# Side-chain replacements in a minibinder against a tRNA methyltransferase

The site on tRNA (cytidine(34)-2'-O)-methyltransferase from Francisella tularensis posed a mixed chemical problem. It offered backbone groups in need of hydrogen-bond partners, a hydrophobic strand and helix to cover, and loops carrying both kinds of charge. All structures and binding effects described here were computed, and none was measured.

Target sequence: FEVKQLRRAGLEFHEFEDHKIYKNFAEFYQQNKDKQIWACTTKAKQYYHQVEFSCDDILLFGPETRGLPADVLELLKQTQLKIPMHKNSCSLNLSNSVAVILYGALNNIGFEKLGLL

Starting binder, 76 residues: MKLRIVFPVSKSEVRSALDALNKLKELSGREAPGARVEIVNTDDGEYLLISVALEDGRFLYSSEAERILRRIAEEQ

The predicted pose of the binder on its target:
Amino acid sequence: FEVKQLRRAGLEFHEFEDHKIYKNFAEFYQQNKDKQIWACTTKAKQYYHQVEFSCDDILLFGPETRGLPADVLELLKQTQLKIPMHKNSCSLNLSNSVAVILYGALNNIGFEKLGLL
Amino acid sequence: MKLRIVFPVSKSEVRSALDALNKLKELSGREAPGARVEIVNTDDGEYLLISVALEDGRFLYSSEAERILRRIAEEQ
């Protein structure tokens, strides 16, 4: 073992000790309820460009095949977002949806303020 | 700034989560020291919380989340 390998192994072990695991979504929600949680779903009634984002917000995405569970959507019924699409379009895949909504949020917060210009 | 993104990590969705993570990695260009990885367990599966932050105009990104996702993918 080189000194570099021992240092890397120690660092990874330390980071695992800071790992946080929630029992269920309700626990995650209760511990993060002081932050805005946006549920990104095709079932939303509002679009991502119509809301105001903050730097501490949480963007929650569901599985592509089944979406977010109904109990999660009920908890977040006032803070759901969708991407505007043609009515006959297919849904975007997860990676594209993340990119669209992330950059929508960055634009809303302000690209220049965030140092992206 | 610490904008947080939560991905699904179930066996059926691990490929999609890896694709999203790779997209974020390409946007950031840089590994973030001390970024947190959190797991959110639900009735329908687990979610991986990946903190993506901006610092000095760059996204910060954690390789630990990528390692976890790749390990889940290999269990298939």

In the starting model, the binder's first strand paired with the target backbone from C55 to F61. Its third strand ran beside target K20 to F25, and its first helix lay against target L94 and V98. Each step modified the parent sequence, meaning the best design up to that point, and replacements were carried forward only when they improved the prediction.

## Step 1: S16Q/D56N

Per the model, S16Q/D56N probably enhanced recognition of the target greatly, and the pair entered the parent sequence. In the binder's first helix, S16 had rested against target L94. The longer glutamine reached target P63 and hydrogen-bonded to the E64 backbone. Binder loop residue 56, previously without a stable partner, grazed target L114 as asparagine. The binder also repositioned, and the gain could not be assigned to either replacement alone.

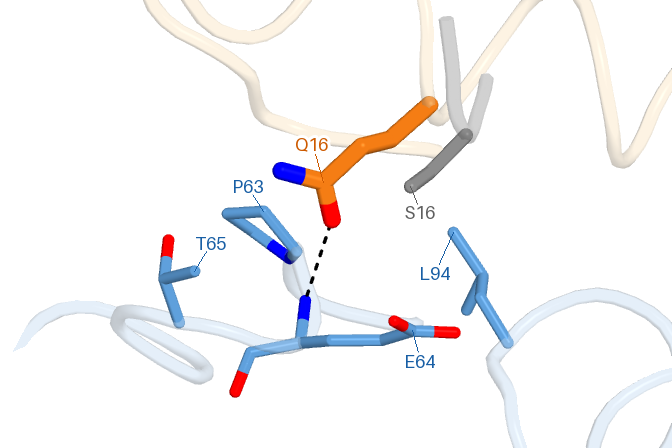
Binder S16Q, with the old side chain in gray, the new one in orange and target P63, E64, T65 and L94 in blue. Only one of the repeated predictions is pictured each time, with dashes for its possible hydrogen bonds; the text follows the consensus of the predictions, so the two can differ.

## Step 2: L3I

The modelled complex with the binder bearing L3I was likely about as tight as with the parent sequence, so L3 stayed. Both isomers made the first strand's backbone hydrogen bond to target C55. As the binder shifted, side-chain contact moved from target D57 to L59 and L102, suggesting that the position tolerated either shape.

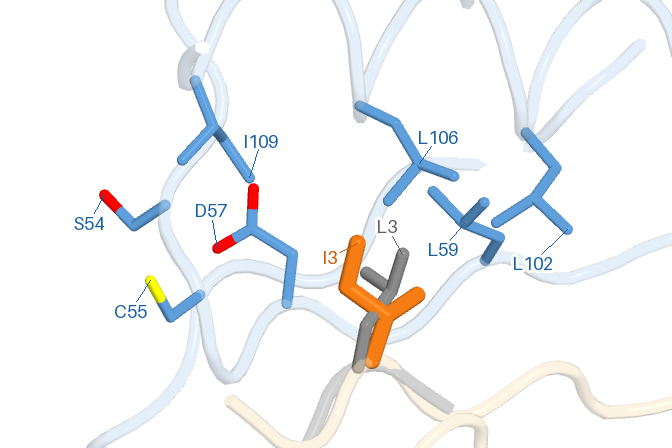
Binder L3I among target C55, D57, L59 and L102.

## Step 3: I68E

I'd call I68E a predicted loser for binding the target. In the binder's second helix, I68 had touched target L6 and A9, whereas glutamate kept only A9. Putting a carboxylate beside these nonpolar residues plausibly gave up hydrophobic contact with no charge partner in return.

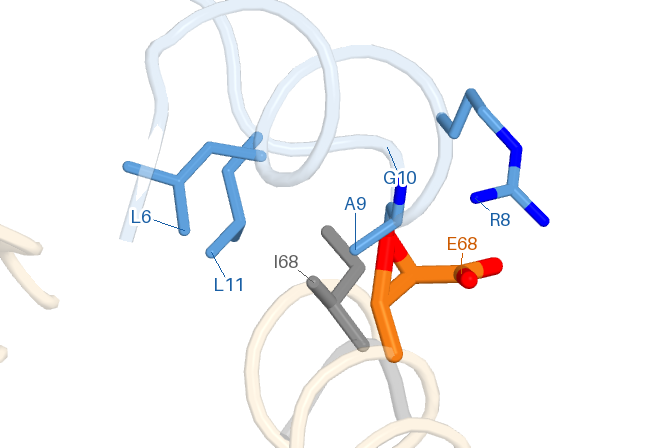
Binder I68E near target L6, R8 and A9.

## Step 4: L48M

According to the model, L48M probably impaired recognition of the target. Neither side chain at this fourth-strand position held a consistent target contact, so there was no direct explanation. Contacts rearranged elsewhere, including the loss of backbone hydrogen bonds from binder K2 and P8 to target D56 and R66.

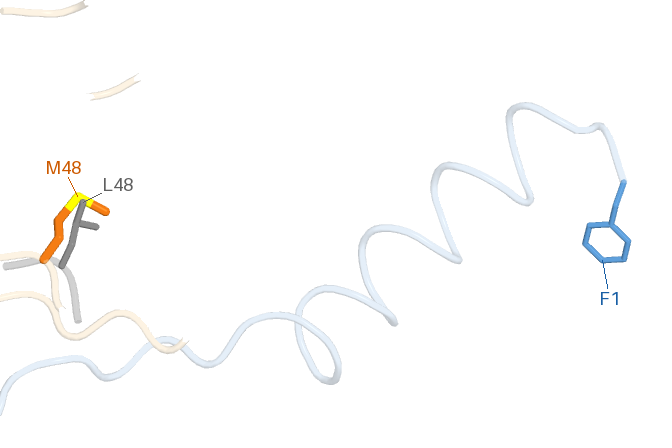
Binder L48M shown with target F1.

## Step 5: P8N/E13L

With P8N/E13L, the predicted complex was likely far looser than with the parent sequence. In the first strand, asparagine gained a backbone hydrogen bond with target F61 but lost proline's contacts with target F25, L68 and R66. In the first helix, leucine stayed against target P63 but could not keep glutamate's salt bridge to target R66. The lost nonpolar contact, the lost charge pair or both could have been responsible.

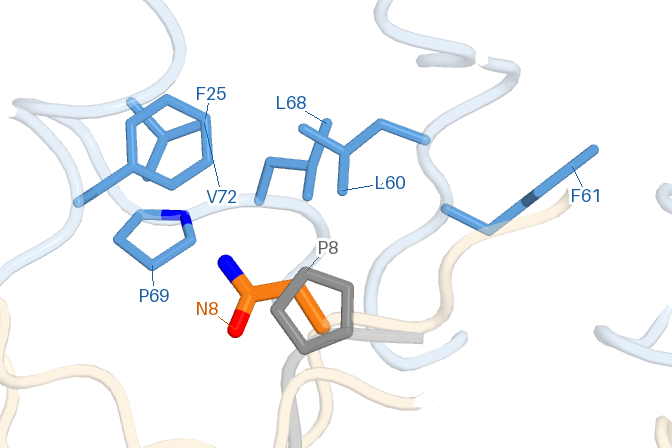
Binder P8N amid target F25, L60, F61 and L68.

## Step 6: P8I

I'd call P8I a big winner for predicted binding, and it joined S16Q/D56N in the parent sequence. Isoleucine kept proline's contacts with target F25 and L68 and extended to L60, P69 and V72 as the binder settled into a new position. It also traded a backbone hydrogen bond to target R66 for one with F61.

Unlike proline, isoleucine has a backbone NH available for strand pairing. Asparagine had also bonded to target F61, however, so filling the hydrophobic pocket seemed important, although E13L clouded that comparison.

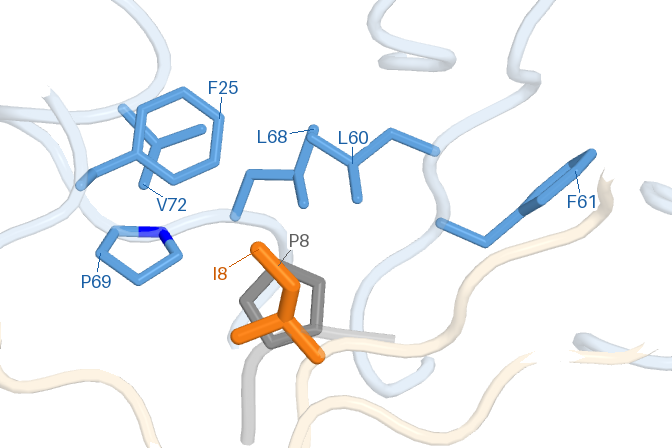
Binder P8I surrounded by target F25, L60, F61, L68, P69 and V72.

## Step 7: A17M

Per the model, A17M probably weakened recognition of the target. Alanine and methionine both only brushed target L94 from the first helix, so the added bulk bought no new contact. Binder Q16 lost its contact with target P63, hinting that the larger residue disturbed its neighbor.

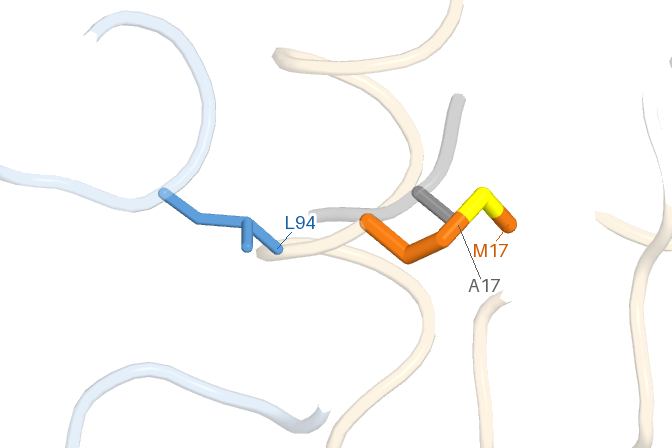
Binder A17M beside target L94.

## Step 8: I8L/N56V

The computed complex carrying I8L/N56V was likely looser than with the parent sequence. Leucine retained the backbone bond to target F61 and contact with L68 and P69, but no longer reached F25, L60 or V72. In the binder loop, valine sat more firmly on target L114. Isoleucine's branching close to the backbone may have fitted the pocket better, though a cost from N56V could not be excluded.

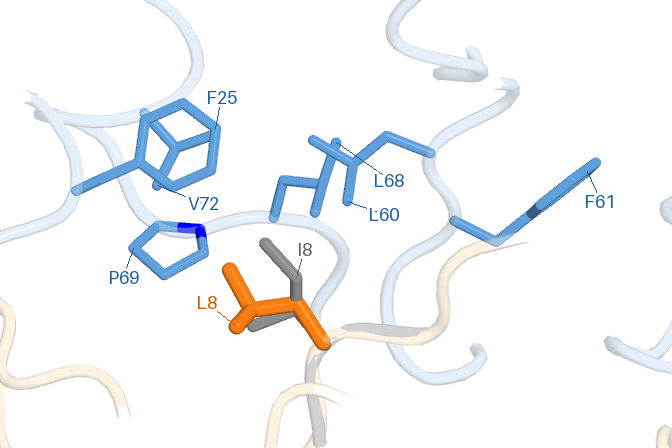
Binder I8L with target F25, L60, L68, P69 and V72.

## Step 9: K2E/V9L

On the prediction, I'd call K2E/V9L a loser for binding. Near the binder's N-terminus, glutamate replaced lysine's glancing contacts with backbone hydrogen bonds to target C55 and D56. In the first strand, leucine added target G62 to valine's contact with P63. These local gains were perhaps outweighed by the loss of hydrogen bonds from binder R4 to target N32 and from binder E38 to target Y22.

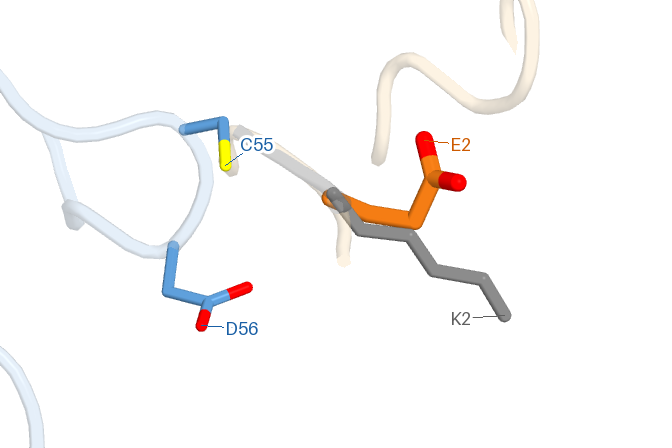
Binder K2E next to target C55 and D56.

## Step 10: F7Y/E13L

In the model, F7Y/E13L probably impaired recognition severely. Tyrosine kept the first-strand phenylalanine's contacts with target F61, L94 and V98, but brought a hydroxyl into nonpolar surroundings. Binder L13 lost both the contact with target P63 and the salt bridge to R66. E13L had now appeared in two large predicted losses, which implicated the salt bridge without isolating it.

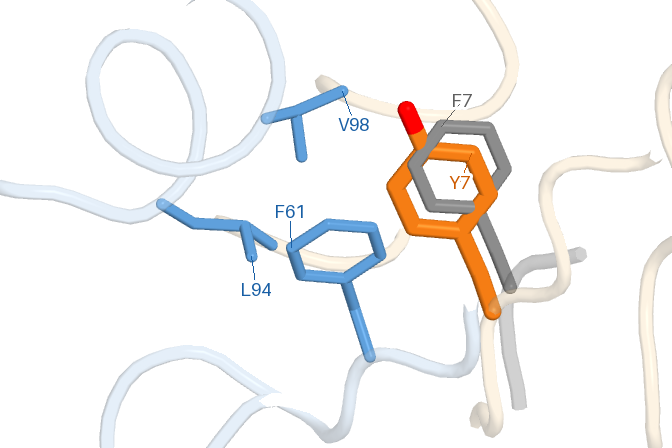
Binder F7Y against target F61, L94 and V98.

## Step 11: E38Y

The modelled complex with the binder bearing E38Y was likely looser than with the parent sequence. Both side chains lay against target K20 and Y22 from the third strand, but only glutamate hydrogen-bonded to Y22. An aromatic ring apparently did not make up for that polar interaction.

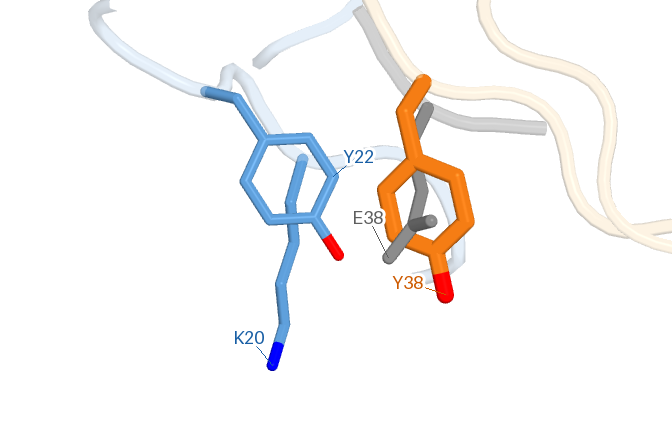
Binder E38Y alongside target K20 and Y22.

## Step 12: K11R/Y47R

I'd count K11R/Y47R a loser for predicted binding. In the first helix, residue 11 merely exchanged faint contacts with target E12 and F13 for one with L6. In the fourth strand, Y47 had hydrogen-bonded to target R66 and leaned on both R66 and P69. Arginine kept the P69 contact but set a positive charge beside R66, making repulsion and the lost bond the likelier causes.

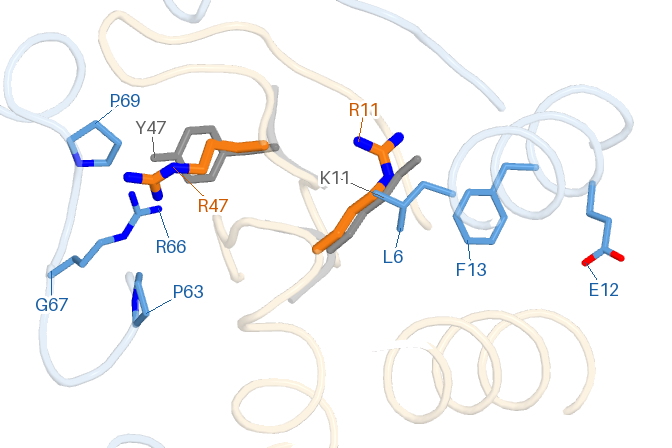
Binder Y47R and K11R with target L6, E12, F13, R66 and P69.

## Step 13: F7W/Y47W

Per the model, F7W/Y47W probably damaged recognition badly. Binder W7 still met target L94 and V98 but lost F61. Binder W47 added target P63 to the contacts with R66 and P69, yet gave up the hydrogen bond to R66. The larger rings may have fitted poorly, but their separate costs were unresolved.

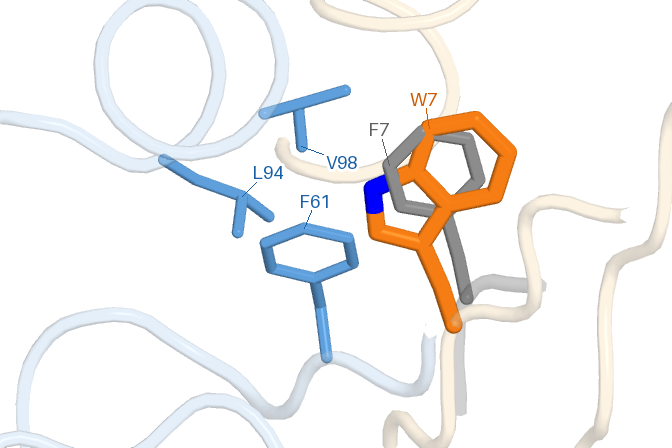
Binder F7W near target F61, L94 and V98.

## Step 14: Q16E

With Q16E, the predicted complex was likely no tighter or looser than with the parent sequence, and Q16 was retained. Glutamate preserved the contact with target P63 and the hydrogen bond to the E64 backbone. Its similar shape seemed sufficient, despite the nearby negative charge of target E64.

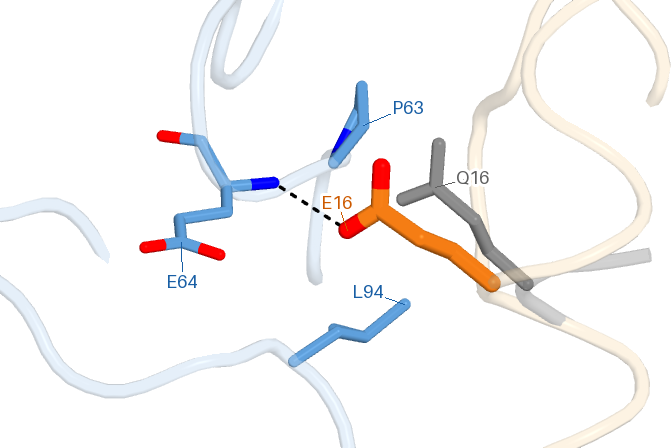
Binder Q16E beside target P63, E64 and L94.

## Step 15: L3I/I68E

I'd call L3I/I68E a loser for computed binding. Binder I3 kept the backbone bond to target C55 and the contact with L59, but left D57. Binder I68, which in this parent sequence rested on target F16, had no lasting partner once it became glutamate. Since L3I alone had been neutral and I68E alone unfavorable in an earlier parent, I68E was the more probable cause.

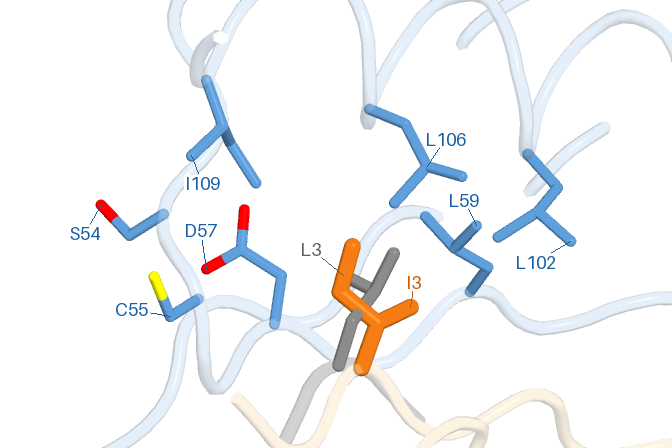
Binder L3I shown with target C55, D57, L59 and L102.

## Step 16: L49E

The model indicated that L49E probably impaired recognition greatly. From the fourth strand, leucine had contacted the rings of target Y22 and F28. Glutamate kept only F28, and binder I39 also lost contact with target I21. Stripping water from a carboxylate to set it against this aromatic patch was presumably costly.

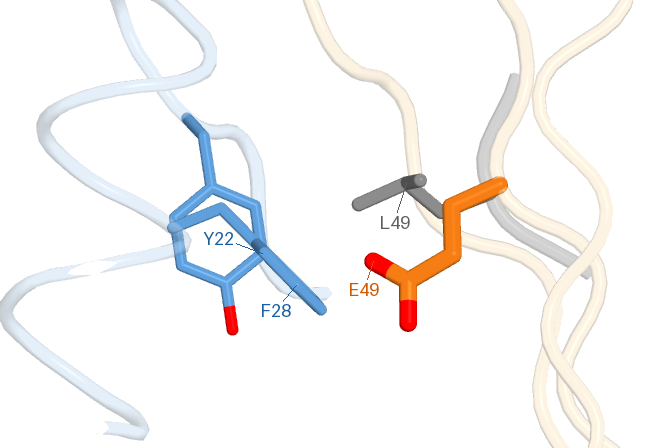
Binder L49E facing target Y22 and F28.

## Step 17: S10E/V40F

The computed complex carrying S10E/V40F was likely looser than with the parent sequence. First-strand residue 10 only skimmed target R66 as either serine or glutamate, and third-strand phenylalanine met target Y22, N24 and F25 just as valine had. Further along, binder T42 lost target P69 and binder D43 lost its backbone hydrogen bond to target D71. The bulkier ring may have displaced that segment, though the pair did not isolate it.

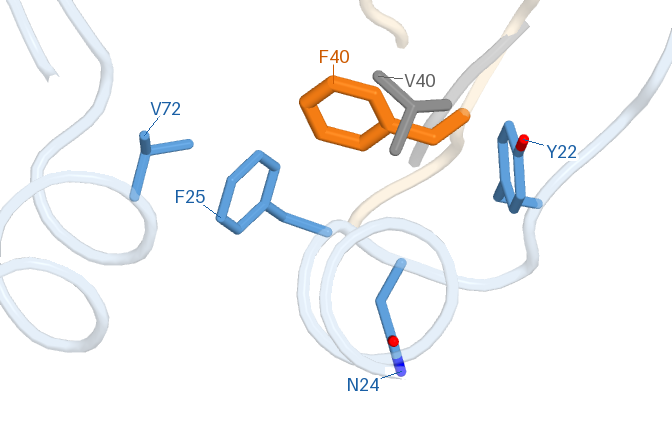
Binder V40F among target Y22, N24, F25 and V72.

## The resulting design: P8I/S16Q/D56N

The best design came from step 6 and carried P8I/S16Q/D56N. It was predicted to bind far better than the starting binder, and its interface was modelled with confidence.

Final sequence: MKLRIVFIVSKSEVRQALDALNKLKELSGREAPGARVEIVNTDDGEYLLISVALENGRFLYSSEAERILRRIAEEQ

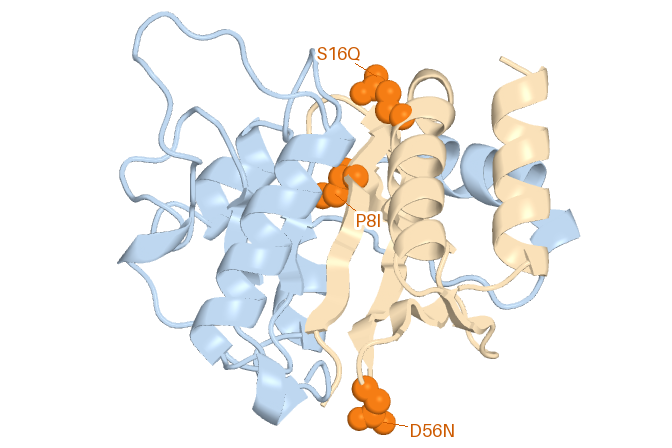
The whole final complex, with the target in pale blue, the binder in pale orange and the side chains that differ from the start as orange spheres.

## What the predictions favored for this target

The predictions favored a binder whose first and third strands paired with the target backbone, supported by closely fitted nonpolar side chains. The clearest preference was for isoleucine at binder position 8, in the pocket formed by target F25, L60, L68, P69 and V72. Binder L49 and I68 both did better than glutamate against hydrophobic target surfaces, while position 3 accepted leucine or isoleucine. Binder F7 and V40 also looked worth keeping, though they were replaced only in pairs.

Around that core, the models favored specific polar partners. Binder E38 hydrogen-bonded to target Y22, and either glutamine or glutamate at binder position 16 reached the target E64 backbone. Binder E13 and Y47 both engaged target R66, although their value, like that of N56, rested on paired replacements.

The changes to avoid were charges on the hydrophobic patches and, less certainly, a positive charge beside target R66 or the removal of its partners. Extra bulk at binder positions 7, 17, 38, 40 and 47 also accompanied weaker predicted binding, suggesting that matching the local shape and hydrogen bonds mattered more than side-chain size.